The target is a phage major tail protein of the TP901-1 family, from Alistipes indistinctus.

Target sequence: MPTPVITSENKILGNNFRLYLIEESTNTPIPTENNVSLSISNESIDSTDKRVNWAQFIDGVKGWTASEEFHYTQVKEDPGFKLVQKLISGDTRTQVIIGKISEEGDIAFKGYVRISGIDISAASNELMTCSMSLTGDGELEIVEKTAAA

Starting minibinder sequence: SEEMLRAIEEFSDLIPGNEGMIEAFNLFLNMIIKVREQESEEELERKWREYAREILEAVDEEKKEEARRILRRVLRIEKRILRERIERRRRNQ

Computed backbone of the complex, before any changes:
């Protein structure tokens, strides 16, 4: 099966790639997410095998960042607007899962992030676009969606 | 914090969908992000002042006084956060 191509400083994209906020053991996706990306800086791996050795890859990670793009309206009760306020007002790093976790066997990335930048622009009269730059704060972990027992 | 959340909400109330005010909100949010990165009150206040100038230039004239009040409150909040962070580090030495 094809896997993401991973080299040093890889940017990882895929179908149904999403960002989930982890709060009290609950994974909450951003409902109006338009795009998410994960950029990983790791040791160069010179290999002819195109499949990813996840253990080797994670051991070599030097740093990582992510970007998150979503839309929201100017209504104060809009979930996207509330998310911006919550993330900016917080004093601590936030734990996230980035990837696809909808089916058994799915592989995703887990770690803590801090917001390092934000860009809000008007997409239309009522629709706002928010692009957040997120910096990894600590290790990046691989998680696999599993079935019960 | 609740104080910071309230400051963000108050600033967002200045933004009725005006493109110029959106620029001010963008600057405001990024100011909070960047001042939190500073390691001394002097650096923090310098960074805050740089942003405050740009924010106030982007804010509609009739709302500048309220924007200035909010900006000063953010400065006080961020200085307190920094002082607590510095004290915590010194106790861990």
């Amino acid at each position: 099966m094809p896997t993401p191509v991973i080299t040093s400083e890889n940017k990882i994209l895929g179908n149904n790639f999403r960002l989930y906020l982890i709060e009290e053991s609950t994974n909450t996706p951003i409902p109006t997410e338009n795009n998410v990306s994960l950029s990983i800086s790791n040791e160069s791996i010179d290999s002819t095998d195109k499949r990813v050795n996840w253990a080797q890859f994670i051991d070599g990670v030097k740093g990582w960042t992510a970007s998150e793009e979503f839309h929201y309206t100017q209504v104060k009760e809009d979930p996207g607007f509330k998310l911006v306020q919550k993330l900016i007002s917080g004093d601590t790093r936030t734990q996230v899962i980035i990837g696809k976790i909808s089916e058994e066997g799915d592989i995703a990335f887990k770690g803590y992030v801090r917001i390092s930048g934000i860009d809000i622009s008007a997409a239309s009269n009522e629709l706002m676009t928010c692009s957040m730059s997120l910096t990894g704060d600590g290790e990046l972990e691989i998680v696999e969606k599993t079935a019960a027992a | 914090s609740e104080e910071m959340l309230r400051a963000i909400e108050e600033f967002s109330d200045l933004i009725p969908g005006n493109e110029g005010m959106i620029e001010a909100f963008n600057l405001f949010l990024n100011m909070i992000i960047k001042v939190r990165e500073q390691e001394s009150e002097e650096e923090l206040e310098r960074k805050w002042r740089e942003y405050a100038r740009e924010i106030l230039e982007a804010v509609d004239e009739e709302k500048k006084e309220e924007a200035r009040r909010i900006l000063r409150r953010v400065l006080r909040i961020e200085k307190r956060i920094l002082r607590e962070r510095i004290e915590r580090r010194r106790r861990n030495q």

Every structure and outcome here comes from computational prediction, and none has been measured.

The mutant I33K/R36E is predicted to bind far worse than the starting design, with no reliable placement on the target. On the binder's second helix, Ile33 originally rests against target Ile88 and the Ile115–Ile118 strand, while Arg36 hydrogen-bonds to the backbone of target Gly90. Lysine probably suits that hydrophobic patch poorly, and glutamate cannot donate the bond.

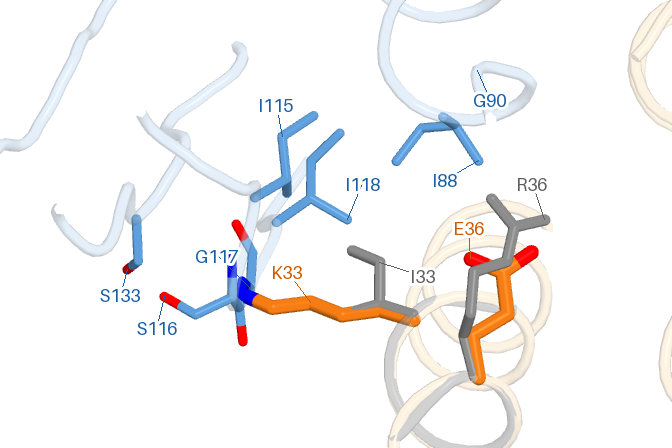
I33K/R36E overlaid on the earlier pose near target Ile88, Gly90 and Ile118, with old side chains gray, new ones orange and target residues blue. In every panel, a dashed line is a polar contact in that particular model; a bond that most other predictions lack is treated as absent in the text.

L5A/L29V is predicted to bind worse. Ala5, in the first helix, still meets target Gln85, and Val29, in the second, still meets target Ile88 and Ile118. Contacts shift elsewhere, with binder Phe25 leaving target Phe81 for Tyr72, so the smaller side chains may seat the helices less snugly.

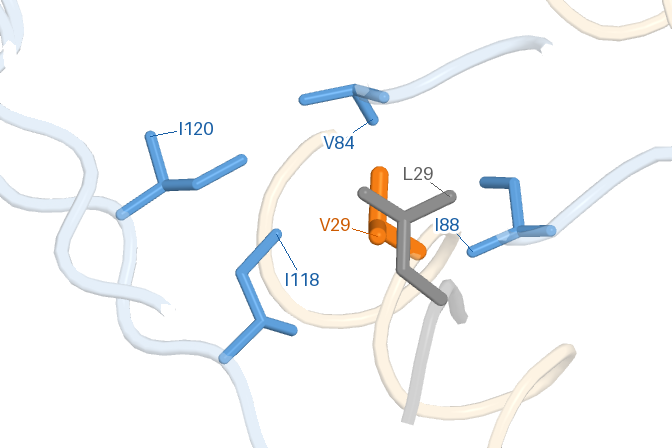
L29V beside target Val84, Ile88, Ile118 and Ile120.

With L5E/N26L, predicted binding is far worse and the complex is uncertain. Binder Leu5 had lain against target Gln85, and Asn26 had hydrogen-bonded to target Asp119 and the Ile120 backbone. Leucine cannot make those side-chain bonds, a plausible cost.

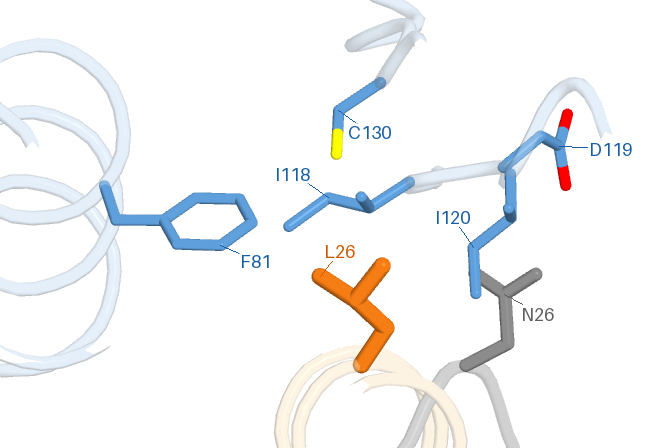
N26L beside target Ile118, Asp119 and Ile120.

S12W/N30V is also predicted to bind far worse, and no dependable arrangement emerges. Tryptophan may crowd the spot where the binder's small Ser12 meets target Phe81, while valine forfeits the hydrogen bond from binder Asn30 to the target's Ile118 backbone.

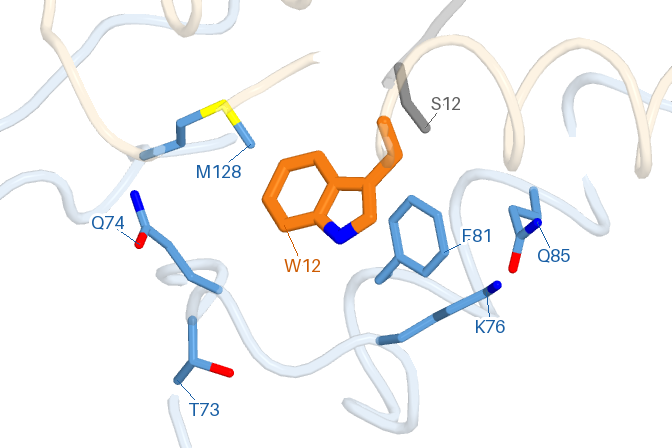
S12W near target Gln74, Lys76 and Phe81.

Predicted binding is far worse for E9A/P16I, whose position on the target is unresolved. Binder Glu9 and Pro16 only graze target Gln85 and Gln74, respectively, so their contacts do not explain the loss.

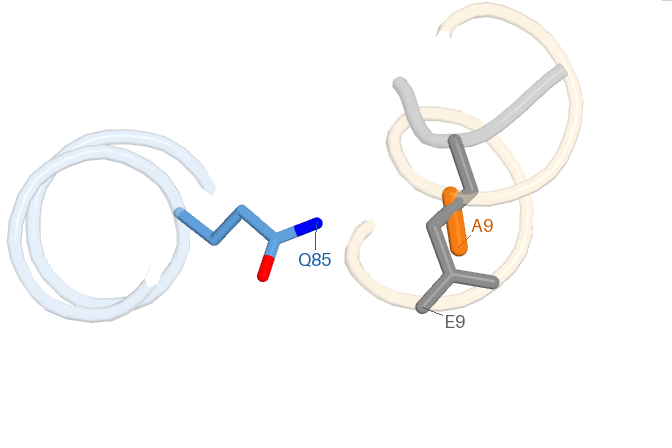
E9A beside target Gln85.

E9A/D13M/N30R is predicted to bind far worse, again without a trustworthy complex. Besides shortening Glu9, it removes binder Asp13's salt bridge to target Lys76 and replaces Asn30 with a long, charged residue at the target strand. Either polar contact could matter.

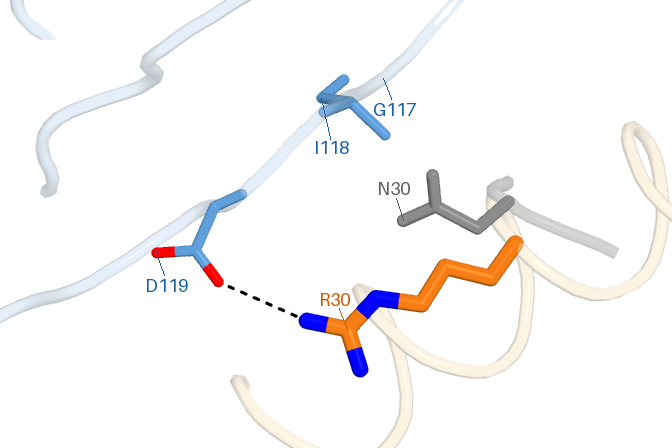
N30R beside target Gly117, Ile118 and Asp119.

I15L/I32L leaves predicted binding about the same, and the starting design remains the best so far. Binder residue 15, in a loop, still brushes target Gln74, and residue 32 still lies against target Ile88. Both sites appear to tolerate a reshaped hydrophobic side chain.

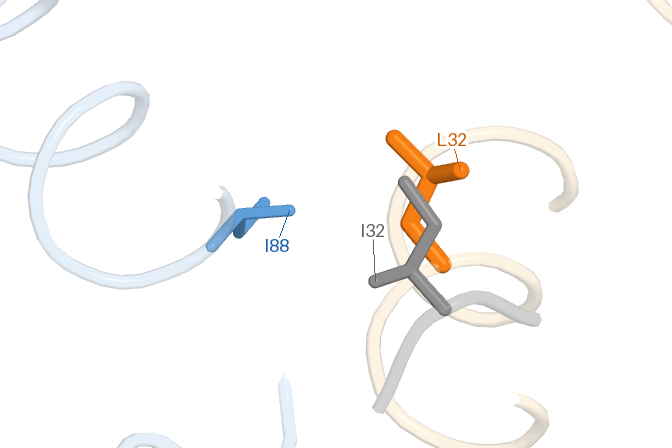
I32L beside target Ile88.

For L29I/R36H, the prediction is far worse binding and an uncertain placement. Isoleucine branches nearer the backbone than binder Leu29 and may fit less well against target Ile88 and Ile118. Histidine may be too short to reach target Gly90 as Arg36 does.

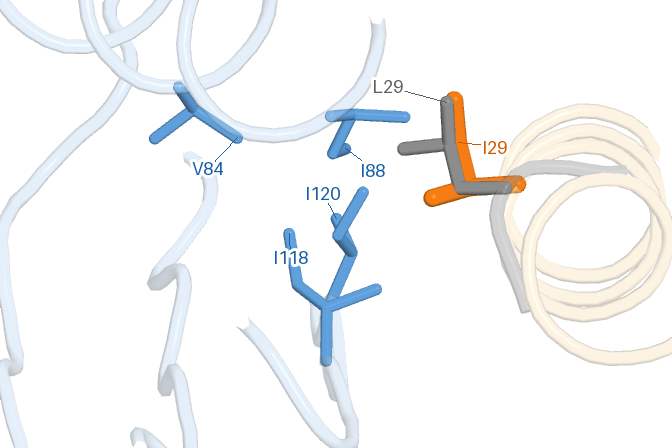
L29I among target Val84, Ile88, Ile118 and Ile120.

The mutant E9K/K34R is predicted to bind worse. Binder Arg34 preserves the lysine's hydrogen bond to the target's Ser116 backbone. Binder Lys9, however, lies against target Lys76, making repulsion between positive charges the likelier explanation.

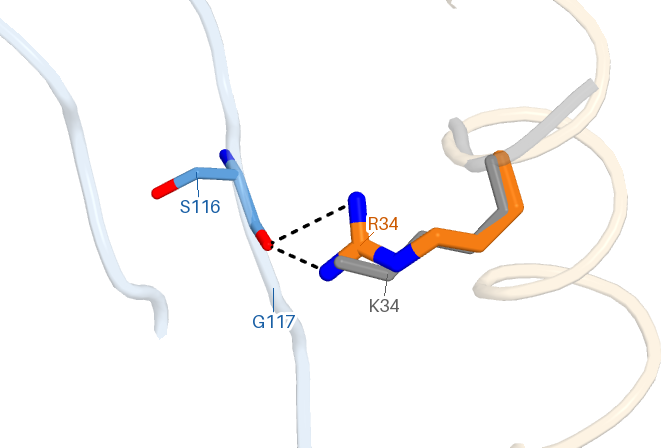
K34R beside target Ser116 and Gly117.

D13W/N26Y/K34L is predicted to bind far worse and yields no credible complex. It replaces the binder's salt-bridge partner for target Lys76 and its hydrogen-bond partners for target Asp119, Ile120 and Ser116. Bulky or nonpolar side chains probably cannot reproduce these interactions.

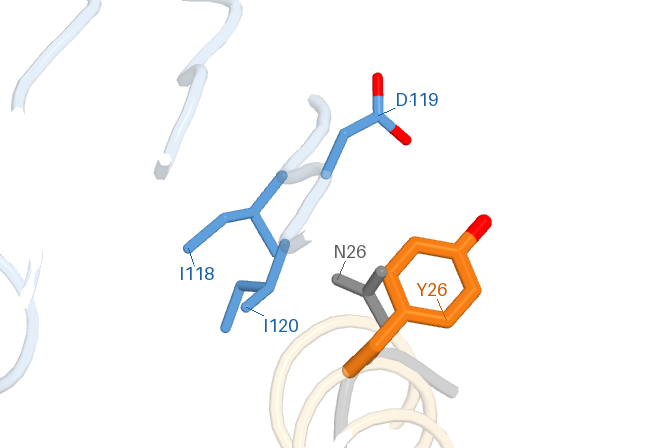
N26Y beside target Ile118, Asp119 and Ile120.

Far worse binding is predicted for L5M/I8L/I33F, which cannot be placed with confidence. Binder Leu5 and Ile8 had rested on the target helix around Gln85, and Ile33 between target Ile88 and the strand. All the replacements are hydrophobic, suggesting that shape matters too.

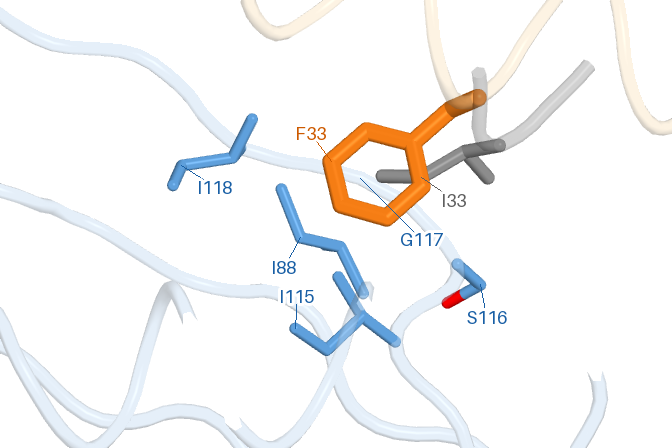
I33F against target Ile88 and the Ile115–Ile118 strand.

I22V/F25Y is predicted to bind better and becomes the best design so far. In the second helix, Val22 keeps target Ile120 but loses Met128. Tyr25 retains the ring's contacts with target Phe81 and Ile120, adds Val75 and hydrogen-bonds to Gln85. The hydroxyl may help, although the two substitutions are not tested separately.

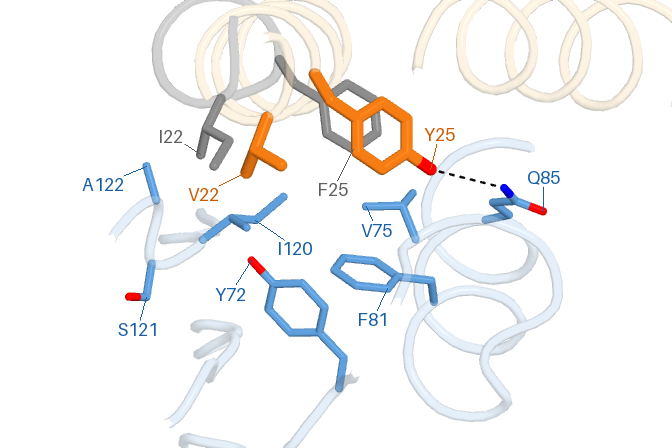
I22V/F25Y near target Val75, Phe81, Gln85 and Ile120.

Added to that design, L5M/E9Q is predicted to bind worse. Binder Met5 keeps target Ser89 but loses Gln85, whereas Gln9 gains a hydrogen bond to Gln85 and touches target Lys76. The lost packing, or the missing negative charge near Lys76, may outweigh that bond.

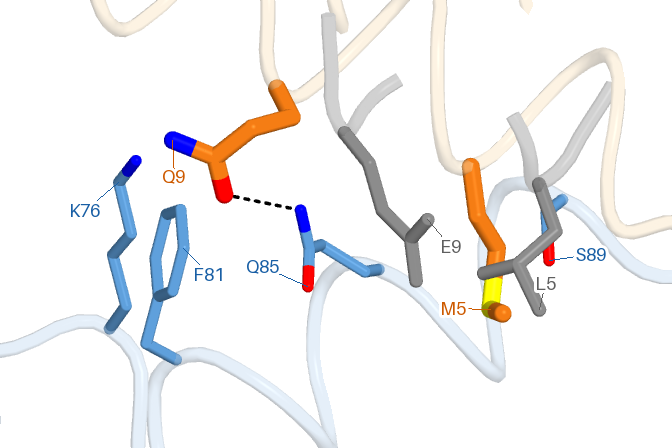
L5M/E9Q near target Lys76, Gln85 and Ser89.

L5E/I15T/Y25F is predicted to bind better and is carried forward alongside Val22. Binder Glu5 touches target Gln85 and forms a backbone hydrogen bond with it, though it no longer meets Ser89. Thr15 gains a backbone hydrogen bond with target Gln74, which now also bonds to binder Ser12. Phe25 gives up the Gln85 bond and lies against target Tyr72 and Ile120. The new bonding around Gln74 may drive the gain, and Glu5 is evidently compatible with this setting despite the earlier L5E/N26L result.

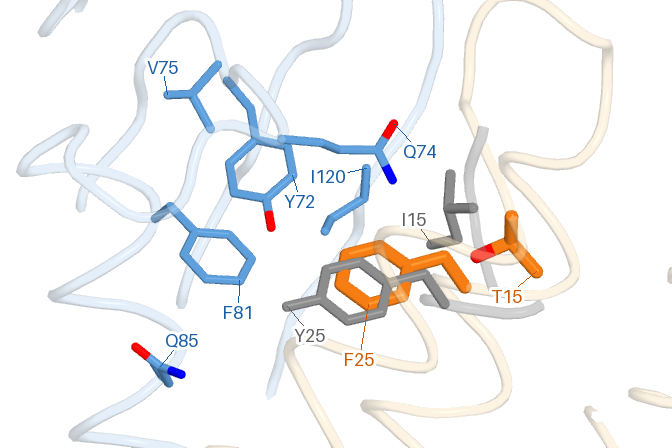
Y25F/I15T near target Tyr72, Gln74 and Ile120.

E2R/E5R/R6K is predicted to bind far worse, leaving the complex uncertain. Of these first-helix residues, only Glu5 had firm contact, with target Gln85. The added positive charge may be unwelcome near target Lys82 and Lys86.

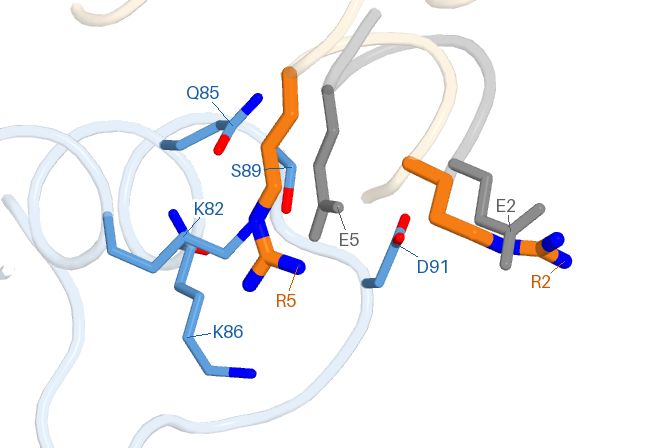
E2R/E5R overlaid on the earlier pose near target Lys82, Gln85 and Lys86.

With F25Y/I81L, predicted binding is better, giving a new best design so far. The restored binder Tyr25 keeps target Tyr72 and Ile120, now hydrogen-bonds to Tyr72 and also touches Gln74. In the fourth helix, Leu81 reaches target Asp91, where isoleucine had no stable contact. Either could contribute, and the hydroxyl's value may depend on its surroundings.

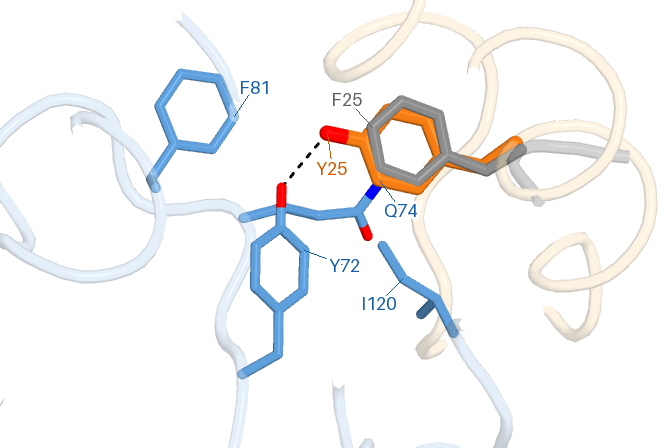
F25Y among target Tyr72, Gln74, Phe81 and Ile120.

E9Q/Y25Q/N26W is predicted to bind far worse. Binder Gln9 keeps target Lys76 but loses Phe81 and the Gln85 hydrogen bond, while Gln25 only skims the surface the tyrosine covered. Trp26 trades a bond to the target's Ile120 backbone for one to that of Ile118. Losing the ring at binder position 25 probably contributes.

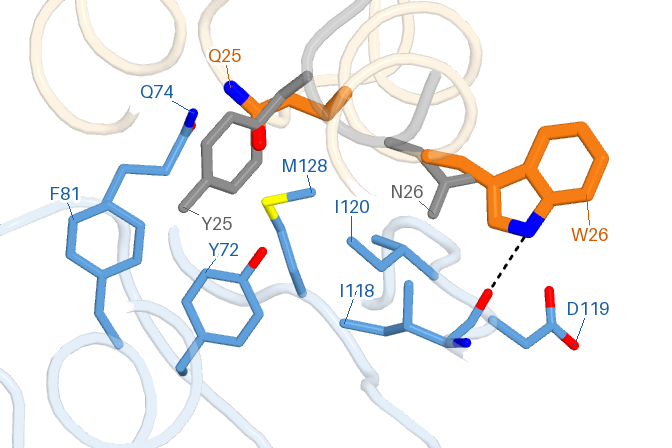
Y25Q/N26W near target Tyr72, Gln74, Ile118 and Ile120.

The mutant I8Y/R36M is predicted to bind far worse. Binder Tyr8 gains target Phe81, Val84 and a hydrogen bond to Tyr72, but loses Ser89. Met36 touches target Ile88 without the arginine's bond to its backbone. Binder Ser12 also loses a bond to target Gln74, and Ile33 leaves Ile88, suggesting that the new contacts come at the expense of overall fit.

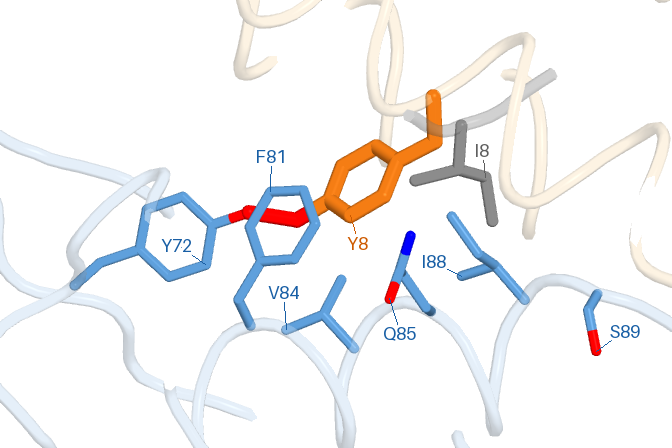
I8Y near target Tyr72, Phe81, Val84 and Ile88.

The best design overall carries L5E/I15T/I22V/F25Y/I81L. It has a confidently modelled interface and is predicted to bind far better than the starting design.

Final sequence: SEEMERAIEEFSDLTPGNEGMVEAYNLFLNMIIKVREQESEEELERKWREYAREILEAVDEEKKEEARRILRRVLRIEKRLLRERIERRRRNQ

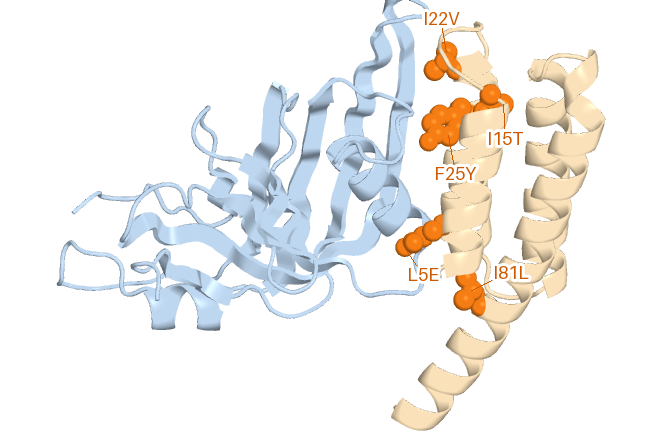
The final complex, with the target pale blue, the binder pale orange and side chains that differ from the start as orange spheres.

The predictions favor a closely fitted hydrophobic core against target Ile88, Ile118 and Ile120, supplied by binder Ile8, Val22, Leu29, Ile33 and isoleucine or leucine at position 32. Position 25 favors an aromatic ring, with tyrosine able to hydrogen-bond to target Tyr72.

Around this core, they favor polar partners: binder Asn26, Asn30 and Arg36 for exposed target backbone, Ser12 and the Thr15 loop for target Gln74, and Glu5 and Glu9 for target Gln85, with Glu9 also beside Lys76. They disfavor added positive charge on the first helix, bulky rings at binder positions 8, 12, 26 and 33, and loss of the backbone-bonding side chains. Because every mutant combines substitutions, these preferences are inferences and do not establish the effect of any single residue.